# Fitting an antibody to the Ner DNA-binding domain

An antibody at this site faced a mixed surface: acidic and basic side chains that are costly to strip of water, set beside leucines and a phenylalanine that favor burial. The target was the Ner winged helix-turn-helix DNA-binding domain-containing protein, possibly just one domain of it. All structures and binding effects described here were computed, and none were measured.

Target sequence: MGMIWTKPKIKCALEERGMTLTGLADLNGINPSVMRNVWTRGSRGAEKALAEFLDVKPAELFPDRYPIRKSRLLSKENEALIERAKAQRAADNGCAA

Starting antibody Fv: VH: EVQLVQSGPELKKPGASVKVSCKASGYIYSLGLINWVRQAPGQGLEWMGWIYSNGQPTTYADDFKGRFVFSLDTSVSTAYLQISSLKAEDTAVYYCERNTLFYNWGQGTLVTVSS VL: DIQVTQSPSSLSASVGDRVTITCITSTDAKKALNWYQQKPGKVPKLLISGVSTLRPGVPSRFSGSGSGTDFTLTISSLQPEDVATYYCLQYGLGGTTFGQGTKVEIK

Backbone model:
């Protein structure tokens, strides 16, 4: 499915299923204000609740919020180092050809 | 595309118990929300309730509070309907449905209760 | 608890007739109302979802309309293969309830 999940599309999908943000929050034990603010604030519980109800992955609904980083600072530095190492190995493999 | 495959038909005597299974086959992210629907012979469709894999309390329609128990085994992507103290009026086809749109139903499981 | 009242309970019509089945809900169904066709021994087949959305593979003679609490399934020209029992369904958080069904026969 090549659908891009926007806020209006998510709300429409909930309505088609006879559901509301407040109702889904209640079903999942989530504070309704946390669910209503899901569009602007990260909430793993609210995002998971939406994803499970809509039968999609959280990364599909909120692509800018996933994957989840374990250590923000160390992870950024390590990711940069890993990317440099991958680029170096790809260049070396190309020279071998 | 997920398919719901239910267990085979059951023939039971009054007072016995039965456990109907509903397995989601194919790739799924989460088992999600499972509805159960009953249809007695020659009768209409009745919604029995739903169970949600997020750990929320199970919801039973008023007529199904008591002898009817829904459960999940997420490790094998399977939902169950257990009926205890079977009565003749429990004779029906039992359907499962996933994800609340009611687009895709299991094939149904006939439970027959007769002496 | 929501109530869904379907009418008529049965009808008999000739091939080519326009057939109308009504579904009245006790609460605003919004878009959470479906129509099903069921033939004996078969799983109910979804015809119309979300009040008016025709499902893939369903003949265009079937249509759904309505809003609020009043909903209609229409068969513009009844065919022999349309003999079945039809159900509406209101679903969602406020409750899930089928209509009683409408048995459609050919005269």
């Amino acid at each position: 499915m090549g659908m891009i999940w926007t806020k209006p599309k998510i709300k429409c999908a909930l309505e088609e299923r006879g559901m509301t943000l407040t109702g889904l929050a209640d079903l999942n034990g989530i504070n309704p204000s946390v669910m209503r603010n899901v569009w602007t604030r990260g909430s793993r519980g609210a995002e998971k609740a939406l994803a499970e109800f809509l039968d999609v992955k959280p990364a599909e609904l909120f692509p800018d919020r996933y994957p989840i980083r374990k250590s923000r600072l160390l992870s950024k530095e390590n990711e940069a180092l890993i990317e440099r190492a991958k680029a170096q190995r790809a260049a070396d493999n190309g020279c071998a050809a | 595309e997920v398919q719901l495959v239910q267990s085979g038909p059951e023939l039971k005597k009054p007072g016995a118990s039965v456990k109907v299974s509903c397995k989601a086959s194919g790739y799924i992210y989460s088992l999600g929300l499972i509805n159960w629907v009953r249809q007695a012979p020659g009768q209409g469709l009745e919604w029995m309730g739903w169970i949600y894999s997020n750990g929320q309390p199970t919801t039973y329609a008023d007529d199904f509070k008591g002898r009817f128990v829904f459960s999940l085994d997420t490790s094998v992507s399977t939902a169950y309907l257990q009926i205890s103290s079977l009565k003749a009026e429990d004779t029906a086809v039992y359907y499962c449905e996933r994800n609340t749109l009611f687009y895709n139903w299991g094939q149904g499981t006939l439970v027959t209760v007769s002496s | 608890d929501i109530q869904v009242t379907q009418s008529p309970s049965s009808l008999s019509a000739s091939v080519g007739d326009r057939v109308t089945i009504t579904c009245i809900t006790s609460t605003d169904a919004k878009k959470a109302l479906n129509w099903y066709q069921q033939k004996p021994g078969k799983v109910p087949k979804l015809l119309i979802s979300g009040v008016s959305t025709l499902r893939p593979g369903v003949p265009s003679r079937f249509s759904g309309s309505g809003s609020g609490t009043d909903f209609t399934l229409t068969i513009s020209s009844l065919q022999p293969e349309d003999v079945a029992t039809y159900y509406c369904l209101q679903y969602g958080l406020g409750g899930t309830t089928f209509g009683q069904g409408t048995k459609v026969e050919i005269k």

Numbering runs sequentially along each chain, not by an antibody scheme. Antibody residues are marked heavy or light; the others belong to the target. Each variant was built on and compared with the baseline, the best design so far.

## Heavy F102P

Heavy F102, in CDR-H3, had no steady target contact. Replacing it with proline was predicted to improve binding greatly, and this became the baseline. Proline made no steady contact either, but heavy L33 gained packing on target F53, and light K30 on E15. The benefit was probably indirect, perhaps through loop shape.

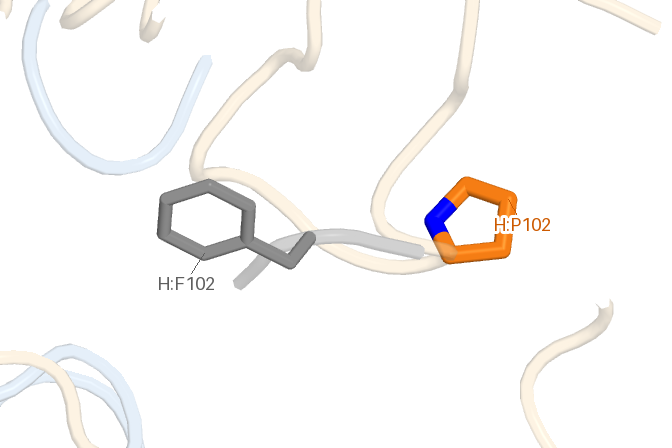
Heavy F102P, with the old side chain gray and the new one orange; target residues, blue in close-ups, are too distant to appear. Here and below, any dashes link polar atoms that lie close in one sampled model; the text follows the consensus of the predictions, so the two can differ.

## Light Y91R

In CDR-L3, light Y91 packed on target R17. Arginine here was predicted to improve binding and was carried forward. It kept that packing, while heavy L101 gained contacts with L54 and R89. With no new salt bridge, the gain may have reflected a resettling of neighboring CDR-H3.

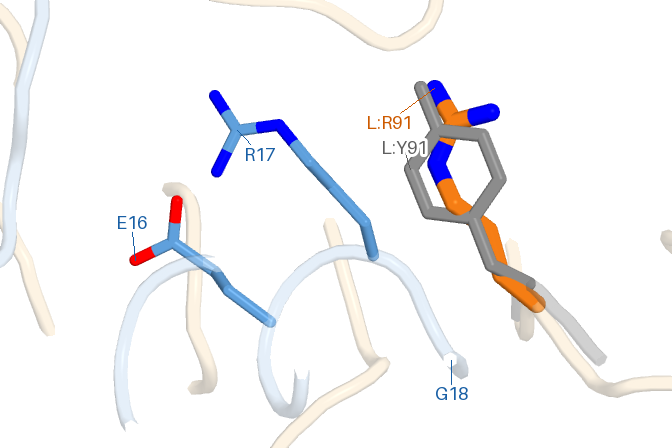
Light Y91R beside target E16, R17 and G18.

## Heavy N99L and light A32N

Heavy N99, in CDR-H3, packed on target R17 and hydrogen-bonded to its backbone; light A32, in CDR-L1, grazed E15, E16 and G18. Together, the edits were predicted to impair binding severely. The complex could not be modelled reliably, leaving no contacts to interpret.

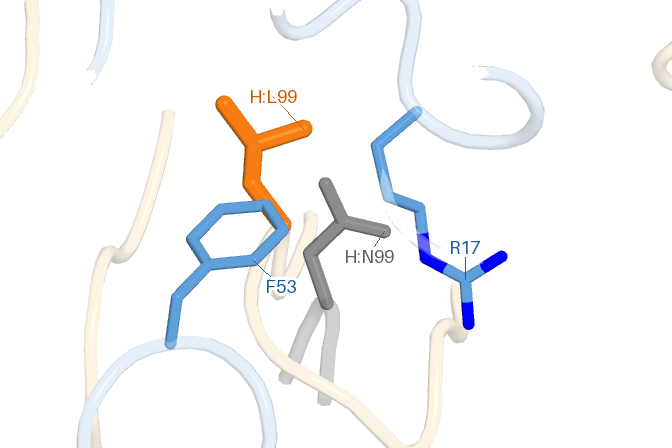
Heavy N99L with target R17 and F53.

## Heavy N99L

The same edit to the asparagine gripping target R17 was then made alone. It too was predicted to impair binding severely. Leucine packed on F53 instead, and heavy Y29 lost contact with A51 and E52. A hydrocarbon side chain cannot replace an amide's hydrogen bond, which probably helped position the loop.

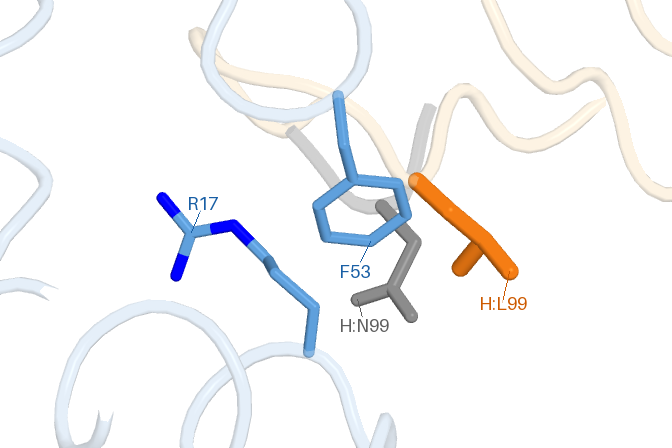
The lone heavy N99L edit near target R17 and F53.

## Light R55K

Light R55, in CDR-L2, packed on target D92 and hydrogen-bonded to its backbone. Lysine left predicted binding essentially unchanged, so the baseline stayed. Both contacts survived, suggesting that either long, basic side chain could serve.

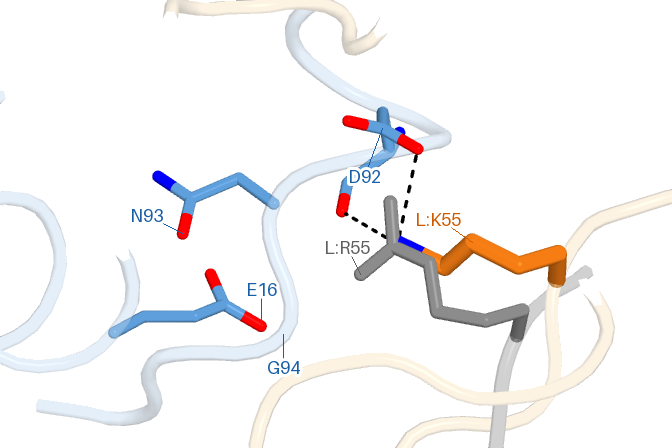
Light R55K with target E16, D92, N93 and G94.

## Heavy P102F and light L93H

Heavy P102 by now packed on target Q88, R89 and D92, while light L93, in CDR-L3, lay against M19 and G23. The pair made little predicted difference and was not kept. The restored phenylalanine touched M1, histidine found no steady partner, and heavy L101 and Y103 gained hydrogen bonds to R17. These may have offset the losses; proline's earlier advantage apparently depended on context.

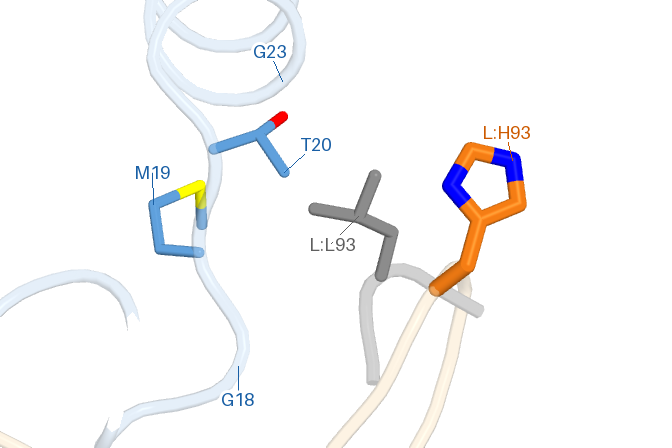
Light L93H near target G18, M19, T20 and G23.

## Heavy R98Y and light S49H

Heavy R98, in CDR-H3, formed a salt bridge with target D55, and framework residue light S49 only brushed E16. This combination was predicted to impair binding. Tyrosine hydrogen-bonded to D55 and histidine to E16, but heavy W50 and Y52 lost their packing on L27. The new polar contacts may not have repaid that loss, though neither edit could be blamed individually.

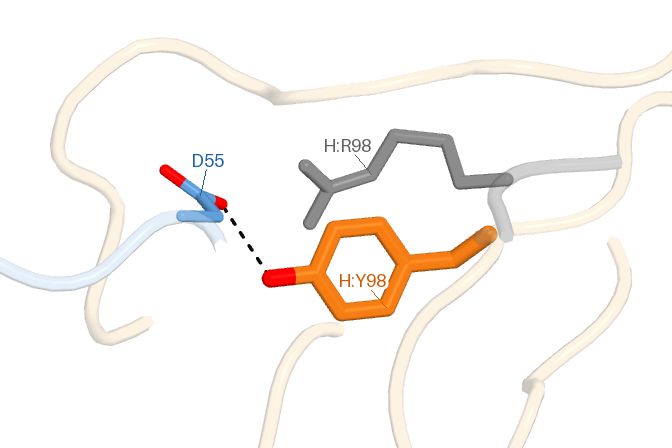
Heavy R98Y beside target D55.

## Heavy N99E and light R55N

These edits replaced two residues bonded to the target backbone, heavy N99 at R17 and light R55 at D92. Impaired binding was predicted. Glutamate bonded to R17 through its own backbone but lost the packing, and asparagine had no steady contact. Either loss could have mattered; placing an acid near R17 produced no salt bridge.

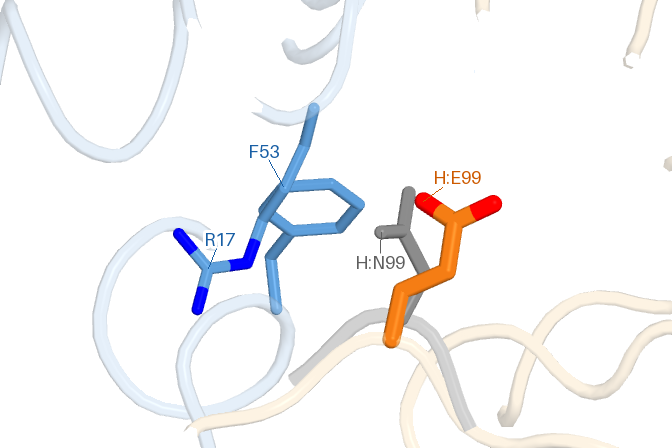
Heavy N99E with target R17 and F53.

## Heavy Y103K

Heavy Y103, in CDR-H3, hydrogen-bonded to target E16 and packed on R17. The switch to lysine was predicted to impair binding sharply. Lysine held neither contact, and heavy I28 and S30 lost theirs with D55. Tyrosine probably suited this spot by offering a flat ring to the arginine and a hydroxyl for hydrogen bonding.

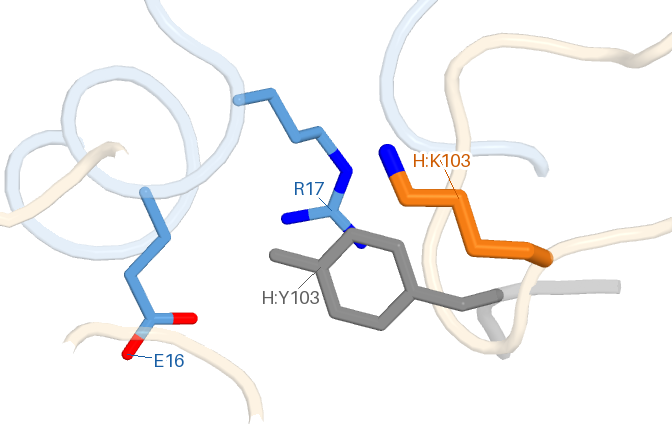
Heavy Y103K near target E16 and R17.

## Heavy S53K and heavy L101R

Heavy S53, in CDR-H2, scarcely reached target E52. Heavy L101, in CDR-H3, packed on W5, R17, L54, R89 and N93, with a backbone hydrogen bond to L54. Predicted binding held roughly level, and the baseline remained. Lysine gained a salt bridge to E52 and a hydrogen bond to N28, while arginine kept only the W5 packing and backbone bond. Gain and loss may have cancelled.

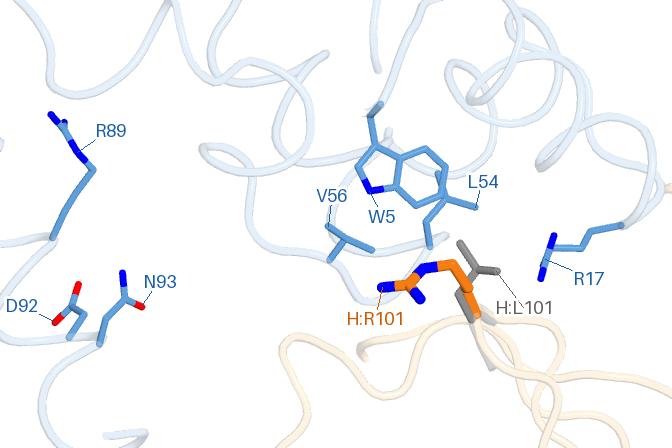
Heavy L101R among target W5, R17, L54, V56, R89, D92 and N93.

## Heavy R98K

Here lysine replaced the arginine paired with target D55. The edit was predicted to impair binding. The salt bridge persisted, but heavy Y103 lost its contacts with E16 and R17, suggesting that the neighboring loop arrangement mattered more than preserving charge.

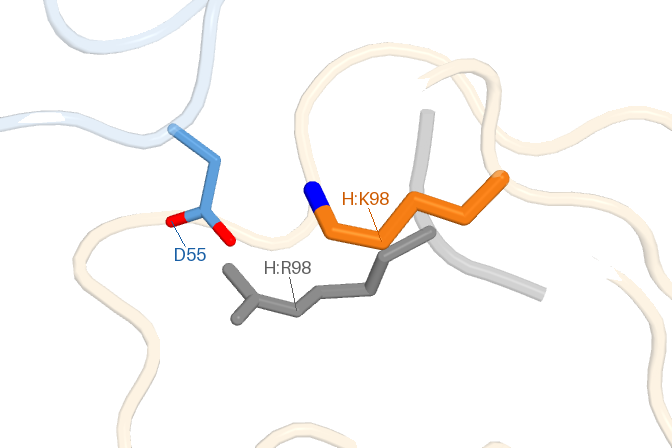
Heavy R98K beside target D55.

## Heavy R98K and light A32K

The same edit at the D55 salt bridge was combined with lysine at light A32, which lightly touched target E15, E16 and G18. Binding was predicted to be greatly impaired, and no trustworthy pose emerged. Since heavy R98K alone cost less, light A32K probably added harm, perhaps by crowding.

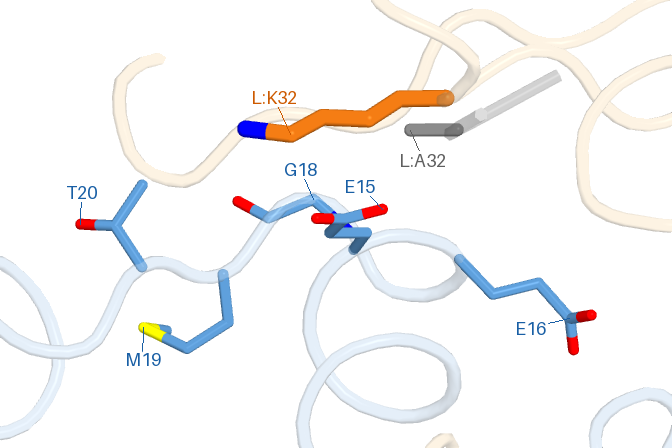
Light A32K, overlaid on the earlier pose, near target E15, E16, G18, M19 and T20.

## Heavy P57Y and light P56E

Heavy P57, in CDR-H2, packed on target L27; light P56, in CDR-L2, skimmed A91 and D92. The prediction showed no appreciable change, and neither edit was kept. Tyrosine still packed on L27 and glutamate made no steady contact, so the larger side chains seemed to add little.

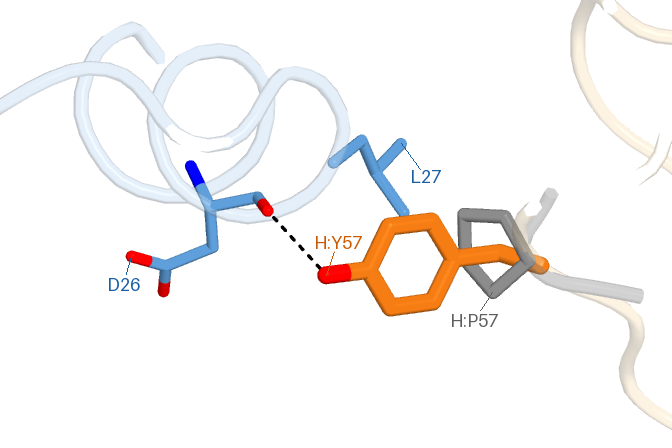
Heavy P57Y with target D26 and L27.

## Heavy R98H

Histidine next replaced heavy R98, the salt-bridge partner of target D55. Predicted binding was about the same, leaving the baseline in place. Histidine had no steady contact, but heavy Y27 and I28 formed new ones with D55 as heavy Y29 left V56, K57 and P58. The salt bridge thus appeared dispensable when CDR-H1 compensated.

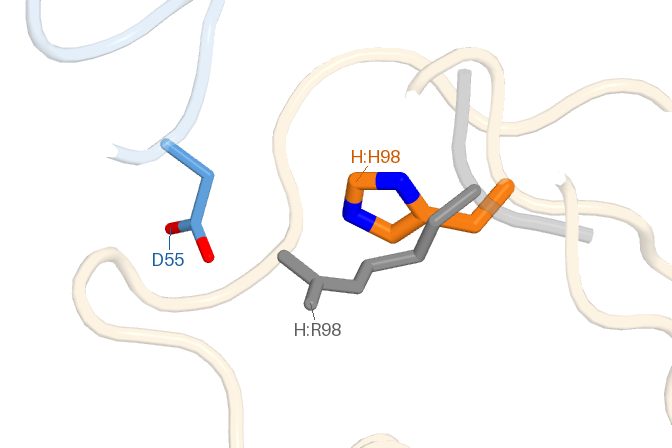
Heavy R98H near target D55.

## Heavy G55L and heavy P102Q

Heavy G55, in CDR-H2, had no steady contact, whereas heavy P102 packed on target Q88, R89 and D92. The pair was predicted to improve binding and became the baseline. Leucine packed on N28, glutamine had no steady partner, and heavy L101 and Y103 gained hydrogen bonds to R17. The added packing may have helped, but neither edit was tested alone.

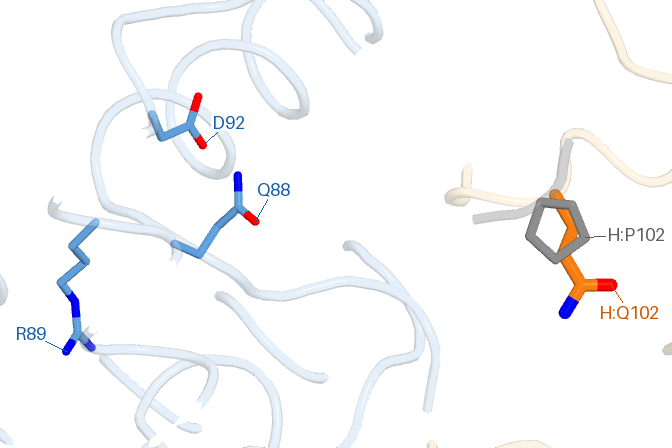
Heavy P102Q with target Q88, R89 and D92.

## Heavy R98N and light A32P

Heavy R98 still paired with target D55, and light A32 still grazed E15, E16 and G18. These edits were predicted to impair binding. Asparagine lacked steady contacts, proline packed on E15, and CDR-H1 shifted from K57 toward D55. Heavy R98H had tolerated a similar shift, so the contacts did not explain the decline.

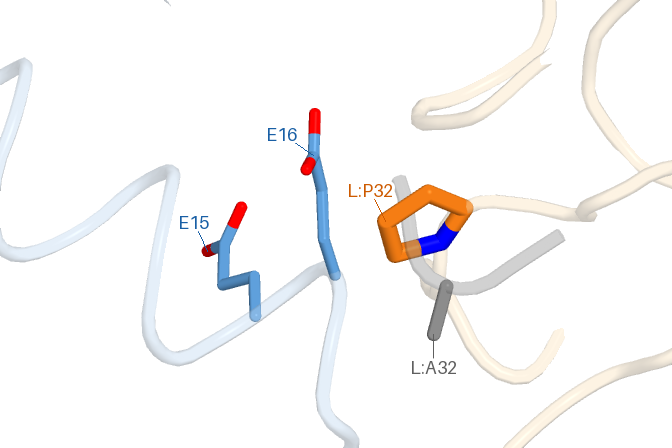
Light A32P beside target E15 and E16.

## The final design

The best design carried heavy G55L, heavy F102Q and light Y91R. It was predicted to bind far better than the start, with a confidently modelled interface.

Final sequence: VH: EVQLVQSGPELKKPGASVKVSCKASGYIYSLGLINWVRQAPGQGLEWMGWIYSNLQPTTYADDFKGRFVFSLDTSVSTAYLQISSLKAEDTAVYYCERNTLQYNWGQGTLVTVSS VL: DIQVTQSPSSLSASVGDRVTITCITSTDAKKALNWYQQKPGKVPKLLISGVSTLRPGVPSRFSGSGSGTDFTLTISSLQPEDVATYYCLQRGLGGTTFGQGTKVEIK

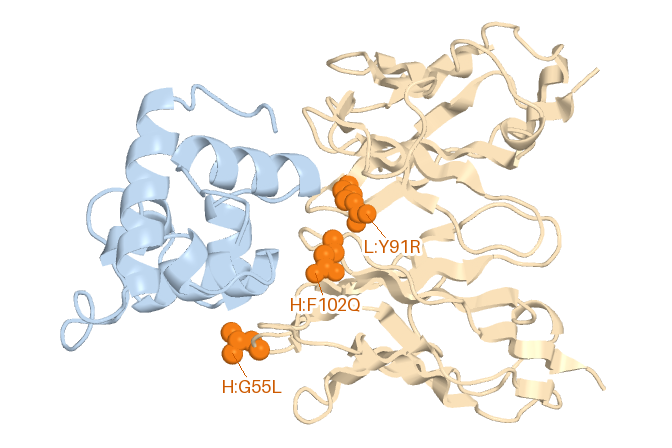
The final complex, with the target pale blue, the antibody pale orange and side chains differing from the start as orange spheres.

## What the target wants from a binder

The predictions favored a firm hold around target R17, with a small amide at heavy 99 and an aromatic hydrogen-bonding residue at heavy 103. Arginine was preferred to tyrosine at light 91. Heavy 102 appeared to act indirectly and needed no contact of its own.

Aromatic and aliphatic side chains carried much of the remaining modelled interface. Heavy Y29 covered target A51, E52 and V56 through P58; heavy L33, W50, Y52 and P57 covered L27 and F53; and heavy L101 met W5 and L54. Heavy L55 added packing on N28.

Opposite target D55, heavy 98 fared best as arginine or histidine, and light 55 accepted arginine or lysine. The predictions argued against leucine at heavy 99, lysine at heavy 98 or 103 and, less certainly, enlarging light A32. Matching a nearby charge was not enough when the surrounding contacts suffered.